The starting design was a 126-residue nanobody (VHH), modelled lying across the strands and neighbouring helices of a microcompartments protein from Ignavibacterium. All structures and outcomes described here were computational predictions, untested by experiment.

Target sequence: MLKQSLGIIETNSLSSAVEIAHLMVDKFEVSLANVRQLLNGYTTVFIKGELGAVQQAIDFGAGHCNEKNSLVAKSVIAMPHDELFNFIEGEKDE

Starting design: QVQLQESGGGLVQPGSSLRLSCAASGFTSDADTQHWVRQAPGKGPEWVSIIIGLSGIINYATSVKGRFSISRDNPSKTLYLQMNSLRPEDSAVYYCARNPAYVGPGGSDPAGIEYRGQGTQVTVSS

Predicted complex (target, then binder):
């Protein structure tokens, strides 16, 4: 099984975050890892998948958020440590 | 290009505290994901702690929760790790690492590159 990459979009809008989480998963070969709403008004979207797909999805999602003036930041981590995925995902499974 | 330099390690007794620093030079972003990794002799690298993005989402490995504290000072491009209640099993070379992020729509690094320093030795010995 190929190692998964992590994509990160930080937004200042919950509605933008929810919308791009849906659109990225629909349009690209990526999975939603988590969406975290923070008390400081930021909402962060985490996606996972093969590096190329994650990069394409992040470029798309960031562009979408930028058109709505909700984009704060974006990044891709090609080879995240395995425990980071467990932190991001594992707690929502049970 | 980014260069990272760790400092603050040393030889201490169990129960002591140390504060590690990681100074960055070159082109960096306040939104970069930054983390600490450690490697003990004969073991693979172990992730220790992370600050994610401009929002500053923080997490710790279970083995260090409640004892270690990560922080950063964005104006000085410096990452810190406060290590309290040190144990012999915390002995390792500690590395800081940084993954580029981009504020706003500009910038894209398709490789998802991670930068690391050369490490600082922490030895906890009775």
């Amino acid at each position: 099984m190929l190692k998964q990459s992590l994509g990160i979009i930080e937004t200042n809008s919950l509605s933008s975050a929810v919308e791009i989480a849906h659109l990225m998963v629909d349009k690209f070969e990526v999975s939603l890892a988590n969406v975290r709403q923070l008390l400081n008004g930021y909402t962060t979207v985490f996606i996972k998948g093969e590096l190329g797909a994650v990069q394409q999805a992040i470029d798309f999602g960031a562009g979408h958020c930028n058109e709505k003036n909700s984009l704060v930041a974006k990044s891709v981590i090609a080879m995240p440590h395995d425990e980071l995925f467990n932190f991001i995902e594992g707690e929502k499974d049970e | 290009q980014v260069q990272l330099q760790e400092s603050g390690g040393g030889l201490v007794q169990p129960g002591s505290s140390l504060r590690l620093s990681c100074a960055a030079s070159g082109f960096t972003s306040d939104a970069d994901t930054q983390h600490w990794v450690r490697q003990a002799p004969g073991k693979g690298p172990e992730w220790v702690s992370i600050i994610i993005g401009l929002s500053g989402i923080i997490n710790y490995a279970t083995s260090v929760k409640g004892r270690f504290s990560i922080s950063r000072d964005n104006p000085s491009k410096t990452l810190y790790l406060q290590m309290n209640s040190l144990r012999p099993e915390d002995s390792a070379v500690y590395y800081c690492a940084r993954n580029p992020a981009y504020v706003g729509p500009g910038g894209s690094d398709p490789a998802g590159i991670e930068y690391r320093g050369q490490g600082t030795q922490v030895t906890v010995s009775s």

Residues were numbered sequentially along each chain, without an antibody numbering scheme. In the binder's CDR2, I52 and I57 lay against target F46, L54 and S55 hydrogen-bonded to target E10, and I50 and N59 met target L84 and F87, respectively. Framework W47 rested on target H81 and E83. CDR3 made backbone hydrogen bonds to target V72, K74 and A78, while binder T33 and N99 flanked target I77. Each mutant was made from the template, the best design up to that point.

The G112K mutant was set against the template, and its predicted binding was inferior. In CDR3, G112 had formed a main-chain hydrogen bond with target A78, whereas lysine found no stable partner. A long, charged side chain may have fitted poorly where the two backbones approached.

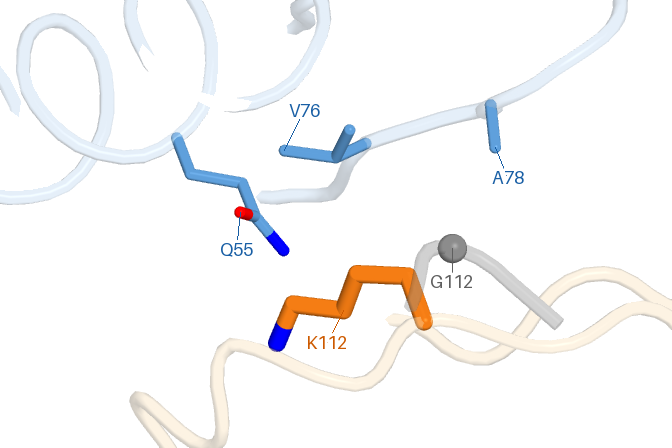
G112K near target Q55, V76 and A78, with the old side chain in gray, the new one in orange and target residues in blue. Throughout, dashed lines are the polar contacts of just the one model drawn; the discussion ignores those that don't recur across predictions.

The affinity of I52R+Y102K was estimated to be far below that of the template. Binder I52 had contacted target F46, and Y102 had paired backbones with target K74. The mutant could not be placed reliably, so its contacts were unknown. Positive charge beside either a phenyl ring or a lysine could have been unfavourable, but neither substitution was tested alone.

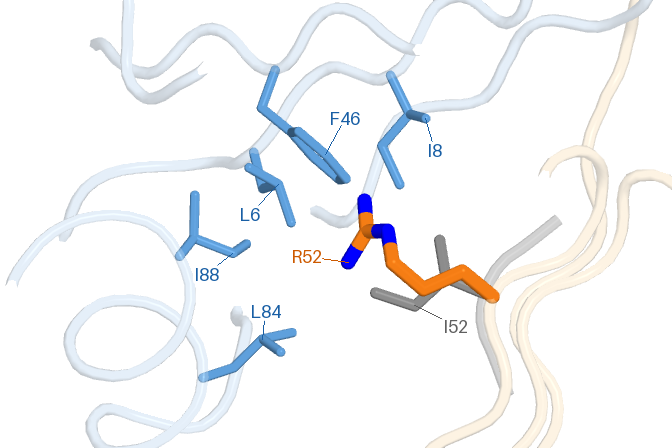
I52R, with the mutant superimposed on the template's pose, near target I8, F46, L84 and I88.

On evaluation, G106W+G107W was predicted to bind much more weakly than the template. Binder position 106 still only grazed target K74, while position 107 exchanged its backbone hydrogen bond to that lysine for packing. Binder T33 and N99 lost target I77, and G104 lost its bond to target V72. Two bulky rings in place of flexible glycines probably disturbed the seating of CDR3.

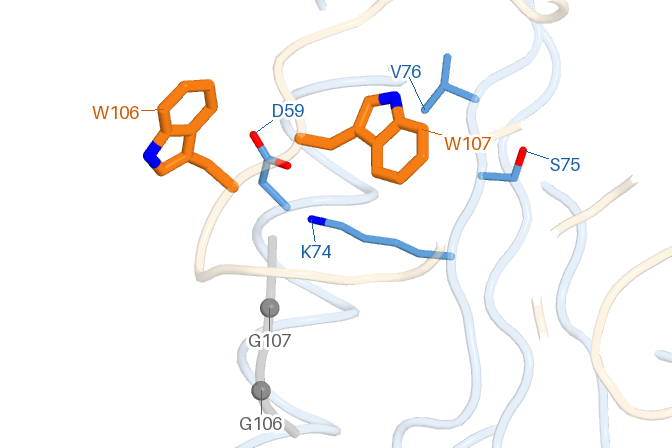
G106W+G107W, with the template superimposed on the new pose, near target D59, K74, S75 and V76.

G106Q left the binder's modelled hold on the target about as it was, and was not retained. Glutamine, like glycine, only brushed target K74, suggesting that this loop position had room for a polar side chain but little to offer it.

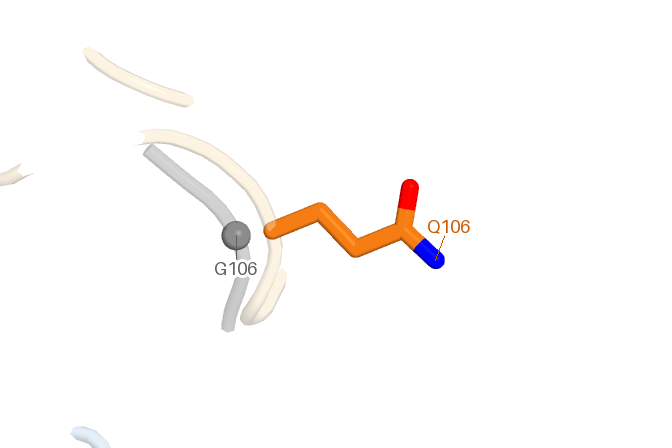
G106Q, with no target residue near enough to be drawn.

S55D was expected to weaken binding greatly. Binder S55 had hydrogen-bonded to target E10 through both backbone and side chain. Aspartate kept the backbone bond and added packing on target L38, but placed its carboxylate near that of target E10. Repulsion between the two acids was the likely cause, and binder I57 also lost target F46.

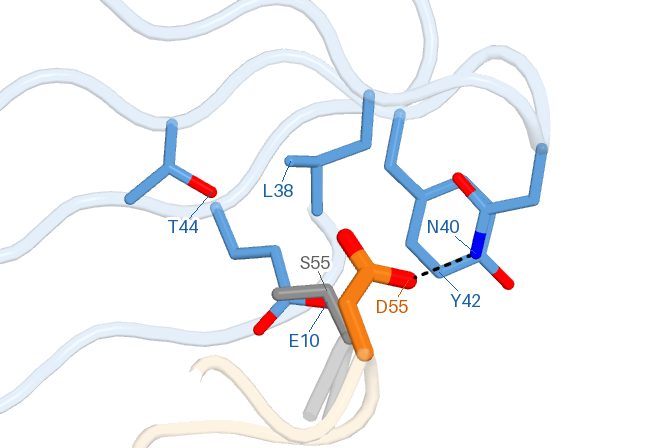
S55D among target E10, L38, N40, Y42 and T44.

Against the template, L54M+N59Y likely won on predicted binding, and it became the new template. Binder M54 kept the contacts of leucine and added target Y42. Whereas N59 had reached only target F87, Y59 lay against target L84, F87, I88 and E91 and hydrogen-bonded to target R36. Tyrosine appeared well suited, offering a ring to the hydrophobic helix face and a hydroxyl to the arginine. Binder W47 and I52 also gained hydrophobic contacts, although this mutant alone could not apportion credit between the substitutions.

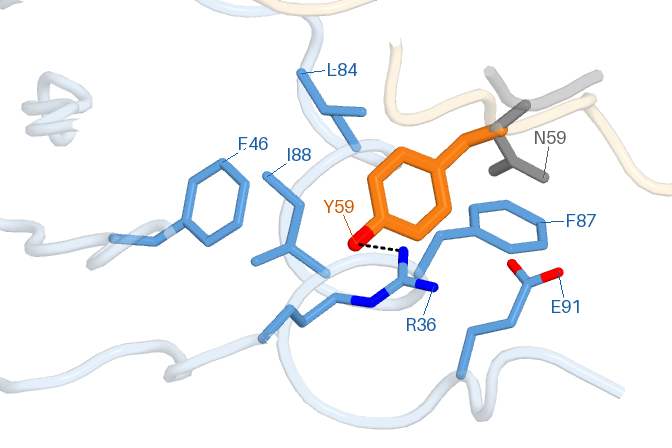
N59Y beside target R36, L84, F87, I88 and E91.

When I57Y was compared with the template, its computed binding was indistinguishable, and isoleucine was kept. Tyrosine covered the same target residues, R36, L38, T44 and F46, while binder S55 lost its contacts with target N40 and Y42. This patch of sheet seemed to accept either an aliphatic or an aromatic side chain.

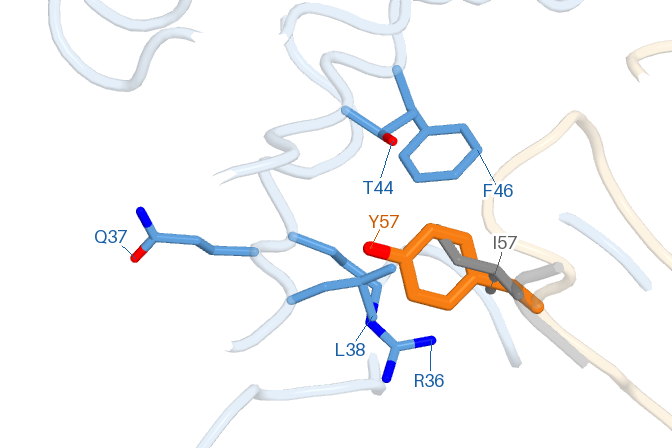
I57Y over target R36, L38, T44 and F46.

The estimated affinity of P105N was close to that of the template, which stayed unchanged. Both residues rested against target N66, so the rigid proline ring was apparently dispensable in this part of CDR3.

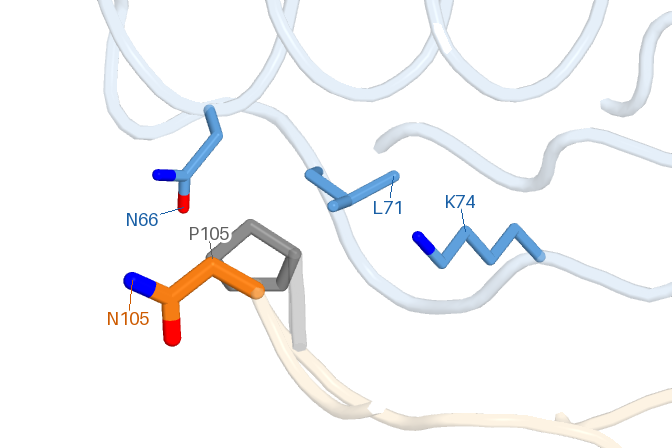
P105N near target N66, L71 and K74.

T33V+G112K was evaluated and predicted to bind more weakly than the template. Binder position 33 moved from target I77 to S75, and K112 lost the glancing contact that glycine had made with target V76, I77 and A78. The pose shifted, and CDR2 gave up contacts with target Y42, F46 and E91. G112K had been unfavourable alone on the earlier template, so the effect of T33V remained unresolved.

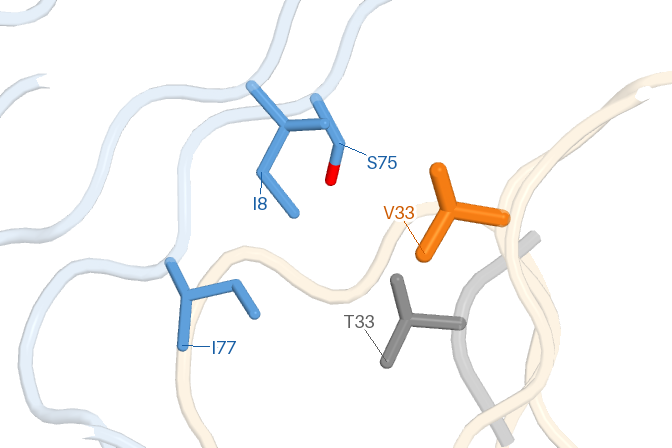
T33V near target I8, S75 and I77.

G107D left the predicted grip on the target essentially unaltered and was not carried forward. Binder G107 only skimmed target K74 in this template, whereas D107 made a backbone hydrogen bond to it. No salt bridge appeared despite the opposite charges, perhaps explaining the lack of benefit.

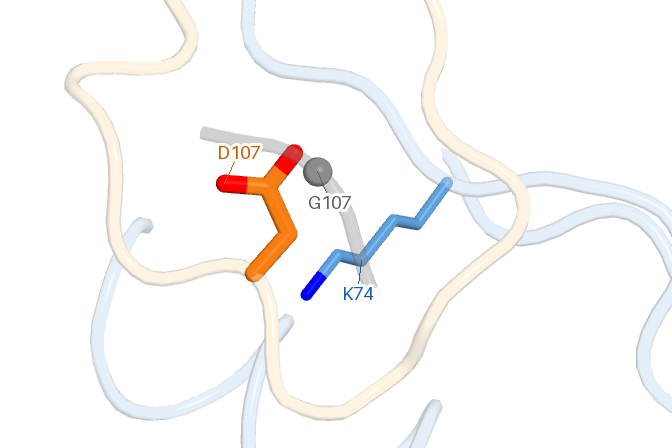
G107D beside target K74.

The expectation for I57E+N99Y was a large loss of binding. Of the target residues covered by I57, glutamate retained only L38, giving up R36, T44 and F46. Binder Y99 still met target I77, but T33 no longer did. Charge on a largely nonpolar patch and crowding around target I77 were both plausible contributors.

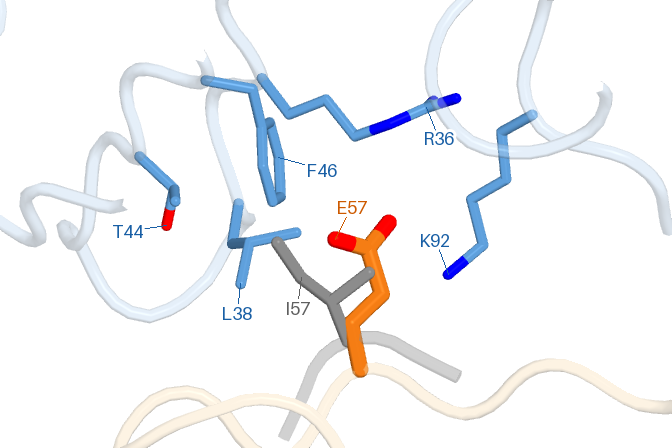
I57E in the double mutant, near target R36, L38, T44 and F46.

I57E alone likely lost to the template on predicted binding, though by less than the double mutant. Binder E57 formed a salt bridge with target R36 but again abandoned target T44 and F46, and binder Y59 lost target I88 and E91. Neither this ion pair nor another between binder K65 and target E94 appeared to replace the packing. The milder outcome suggested that N99Y had added to the preceding loss.

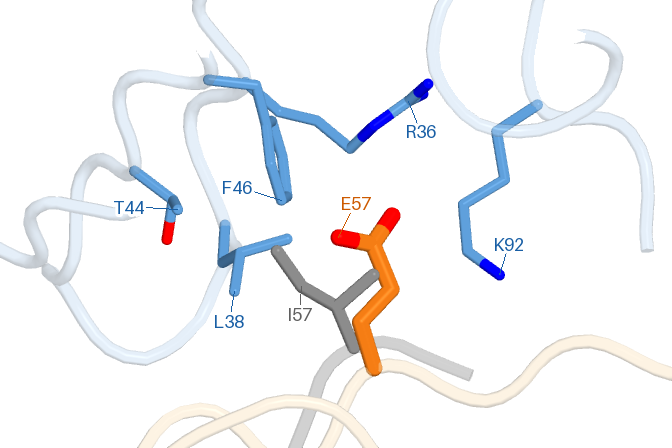
I57E as a single substitution, near target R36, L38, T44 and F46.

Set against the template, Y59D+N99I showed far inferior binding in the prediction. Binder D59 kept only target F87, losing the hydrogen bond to target R36 and the wider helix contact, and W47 parted from target L84 and F87. Binder I99 still touched target I77. Replacing an aromatic ring with a short acid on a hydrophobic surface was a plausible cause, but a contribution from N99I could not be excluded.

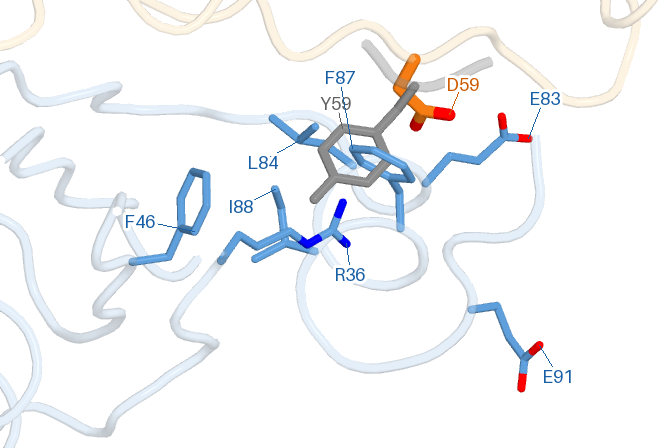
Y59D facing target R36, E83, L84, F87 and I88.

The affinity of G104M was estimated to be near that of the template, and glycine was retained. The main-chain hydrogen bond from binder G104 to target V72 disappeared, and methionine made only marginal contact with target L71 and K74. Either that bond mattered little or a new contact between binder P105 and target A62 offset it.

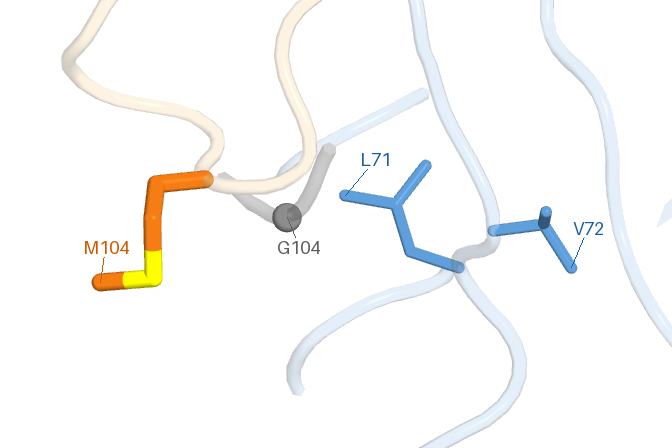
G104M near target L71 and V72.

Once evaluated, T33W+Y59L was computed to bind far more weakly than the template. Binder W33 extended beyond target I77 to L6, I8, F46 and I88, but L59 scarcely reached the helix and made no hydrogen bond to target R36. Binder I52 also lost target I8. The tryptophan may have intruded on CDR2 or simply failed to compensate for the missing tyrosine; the two substitutions were not separated.

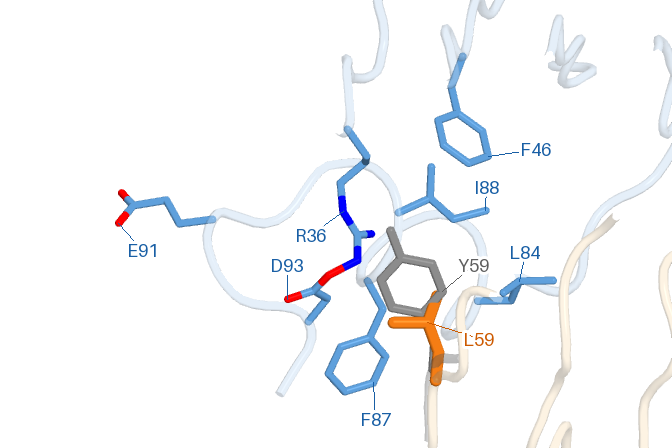
Y59L facing target R36, L84, F87 and I88.

S55M tightened the binder's modelled hold on the target, and this mutant became the template. Methionine gave up the side-chain hydrogen bond to target E10 and a backbone bond to target N40, but kept the backbone bond to target E10 and lay against target L38 as well as Y42. Binder M54 lost target Y42. Taken with S55D, which also reached target L38, the result suggested that added packing helped here when the side chain was uncharged.

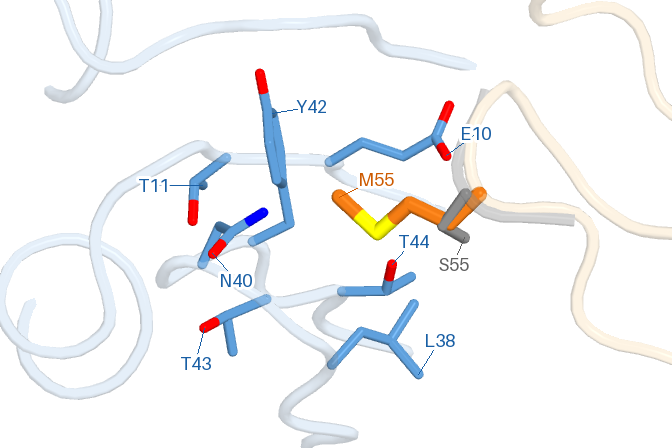
S55M among target E10, L38, N40 and Y42.

The reversion Y59N was expected to weaken binding. Asparagine again touched only target F87, losing target R36, L84 and I88, while binder I52 and I57 lost target I8 and T44, respectively. This single substitution isolated the value of Y59 and supported its part in the earlier gain from L54M+N59Y.

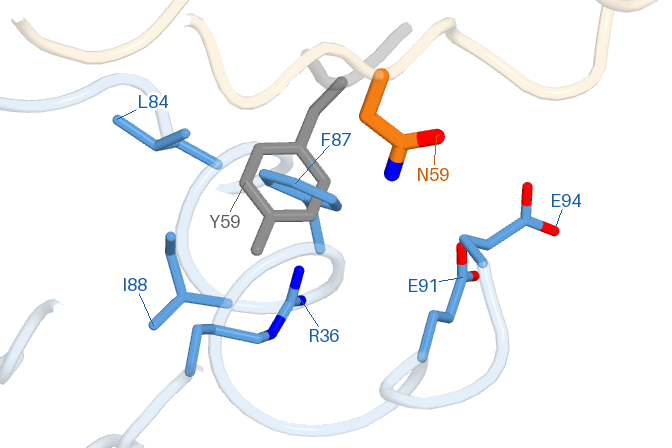
Y59N beside target R36, L84, F87 and I88.

Against the template, I50V+A101Q likely lost by a wide margin on predicted binding. The shorter V50 hardly reached target L84, on which I50 had rested, and Q101 remained as marginal to target K74 and S75 as alanine had been. The pose shifted: binder Y102 gained target I58, D59 and S75, but Y59, G104 and P105 lost target L84, V72 and N66, respectively. The local contacts did not reveal which substitution drove the movement.

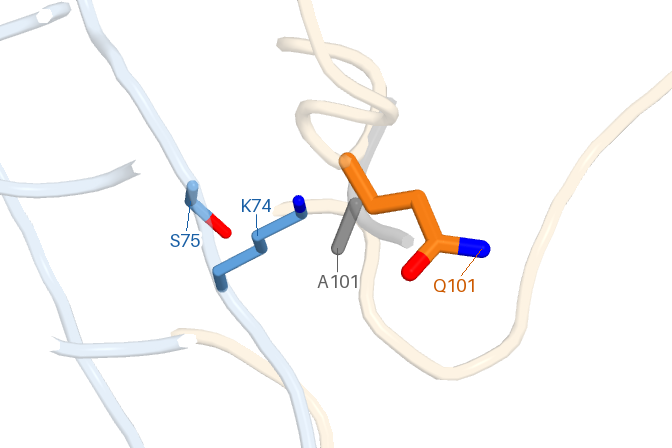
A101Q near target K74 and S75.

G104N was compared with the template, and its predicted binding could not be told apart, so it was not adopted. Like methionine, asparagine lost the main-chain bond to target V72 and only grazed target L71 and K74. Binder D109 also ceased to lie close to target D59, and relief of that repulsion may have balanced the loss.

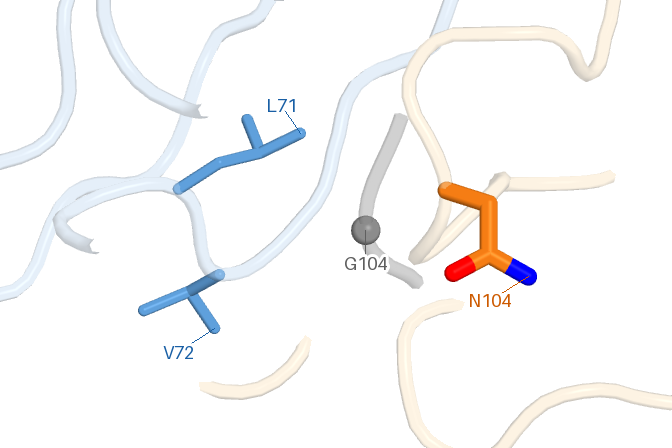
G104N near target L71 and V72.

The best design overall carried L54M+S55M+N59Y, all in CDR2. It was predicted to bind better than the starting design, and its interface was modelled with confidence.

Final design: QVQLQESGGGLVQPGSSLRLSCAASGFTSDADTQHWVRQAPGKGPEWVSIIIGMMGIIYYATSVKGRFSISRDNPSKTLYLQMNSLRPEDSAVYYCARNPAYVGPGGSDPAGIEYRGQGTQVTVSS

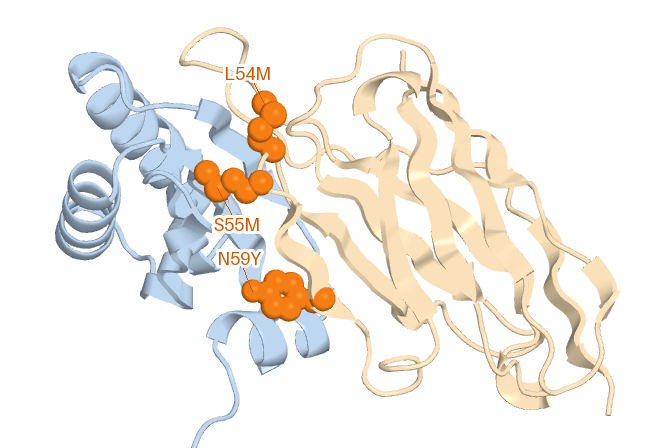
The final complex, with the target in pale blue, the binder in pale orange and the side chains of L54M+S55M+N59Y as orange spheres.

Overall, the predictions favoured a binder that covered the target's sheet and adjoining helix with uncharged, largely hydrophobic side chains. The clearest preferences were tyrosine at binder position 59, spanning target L84, F87 and I88 while bonding to target R36, and methionine at 55, against target L38 and Y42. Position 57 accepted isoleucine or tyrosine over target T44 and F46. Binder W47, I50, I52 and M54 completed this surface, although their individual contributions were not isolated. Binder T33 and N99 at target I77, and Y102 along target K74, were best left in place, with the caveat that they were changed only in double mutants.

The predictions disfavoured acids at binder positions 55 and 57, even when a salt bridge formed, as well as lysine at 112 and paired tryptophans at 106 and 107. Every mutant that replaced Y59 with a smaller residue also fared worse. Positions 104 to 107 tolerated the single substitutions tried but gained nothing from them, so the favoured route was to extend nonpolar packing from CDR2 while preserving its backbone hydrogen bonds to target E10.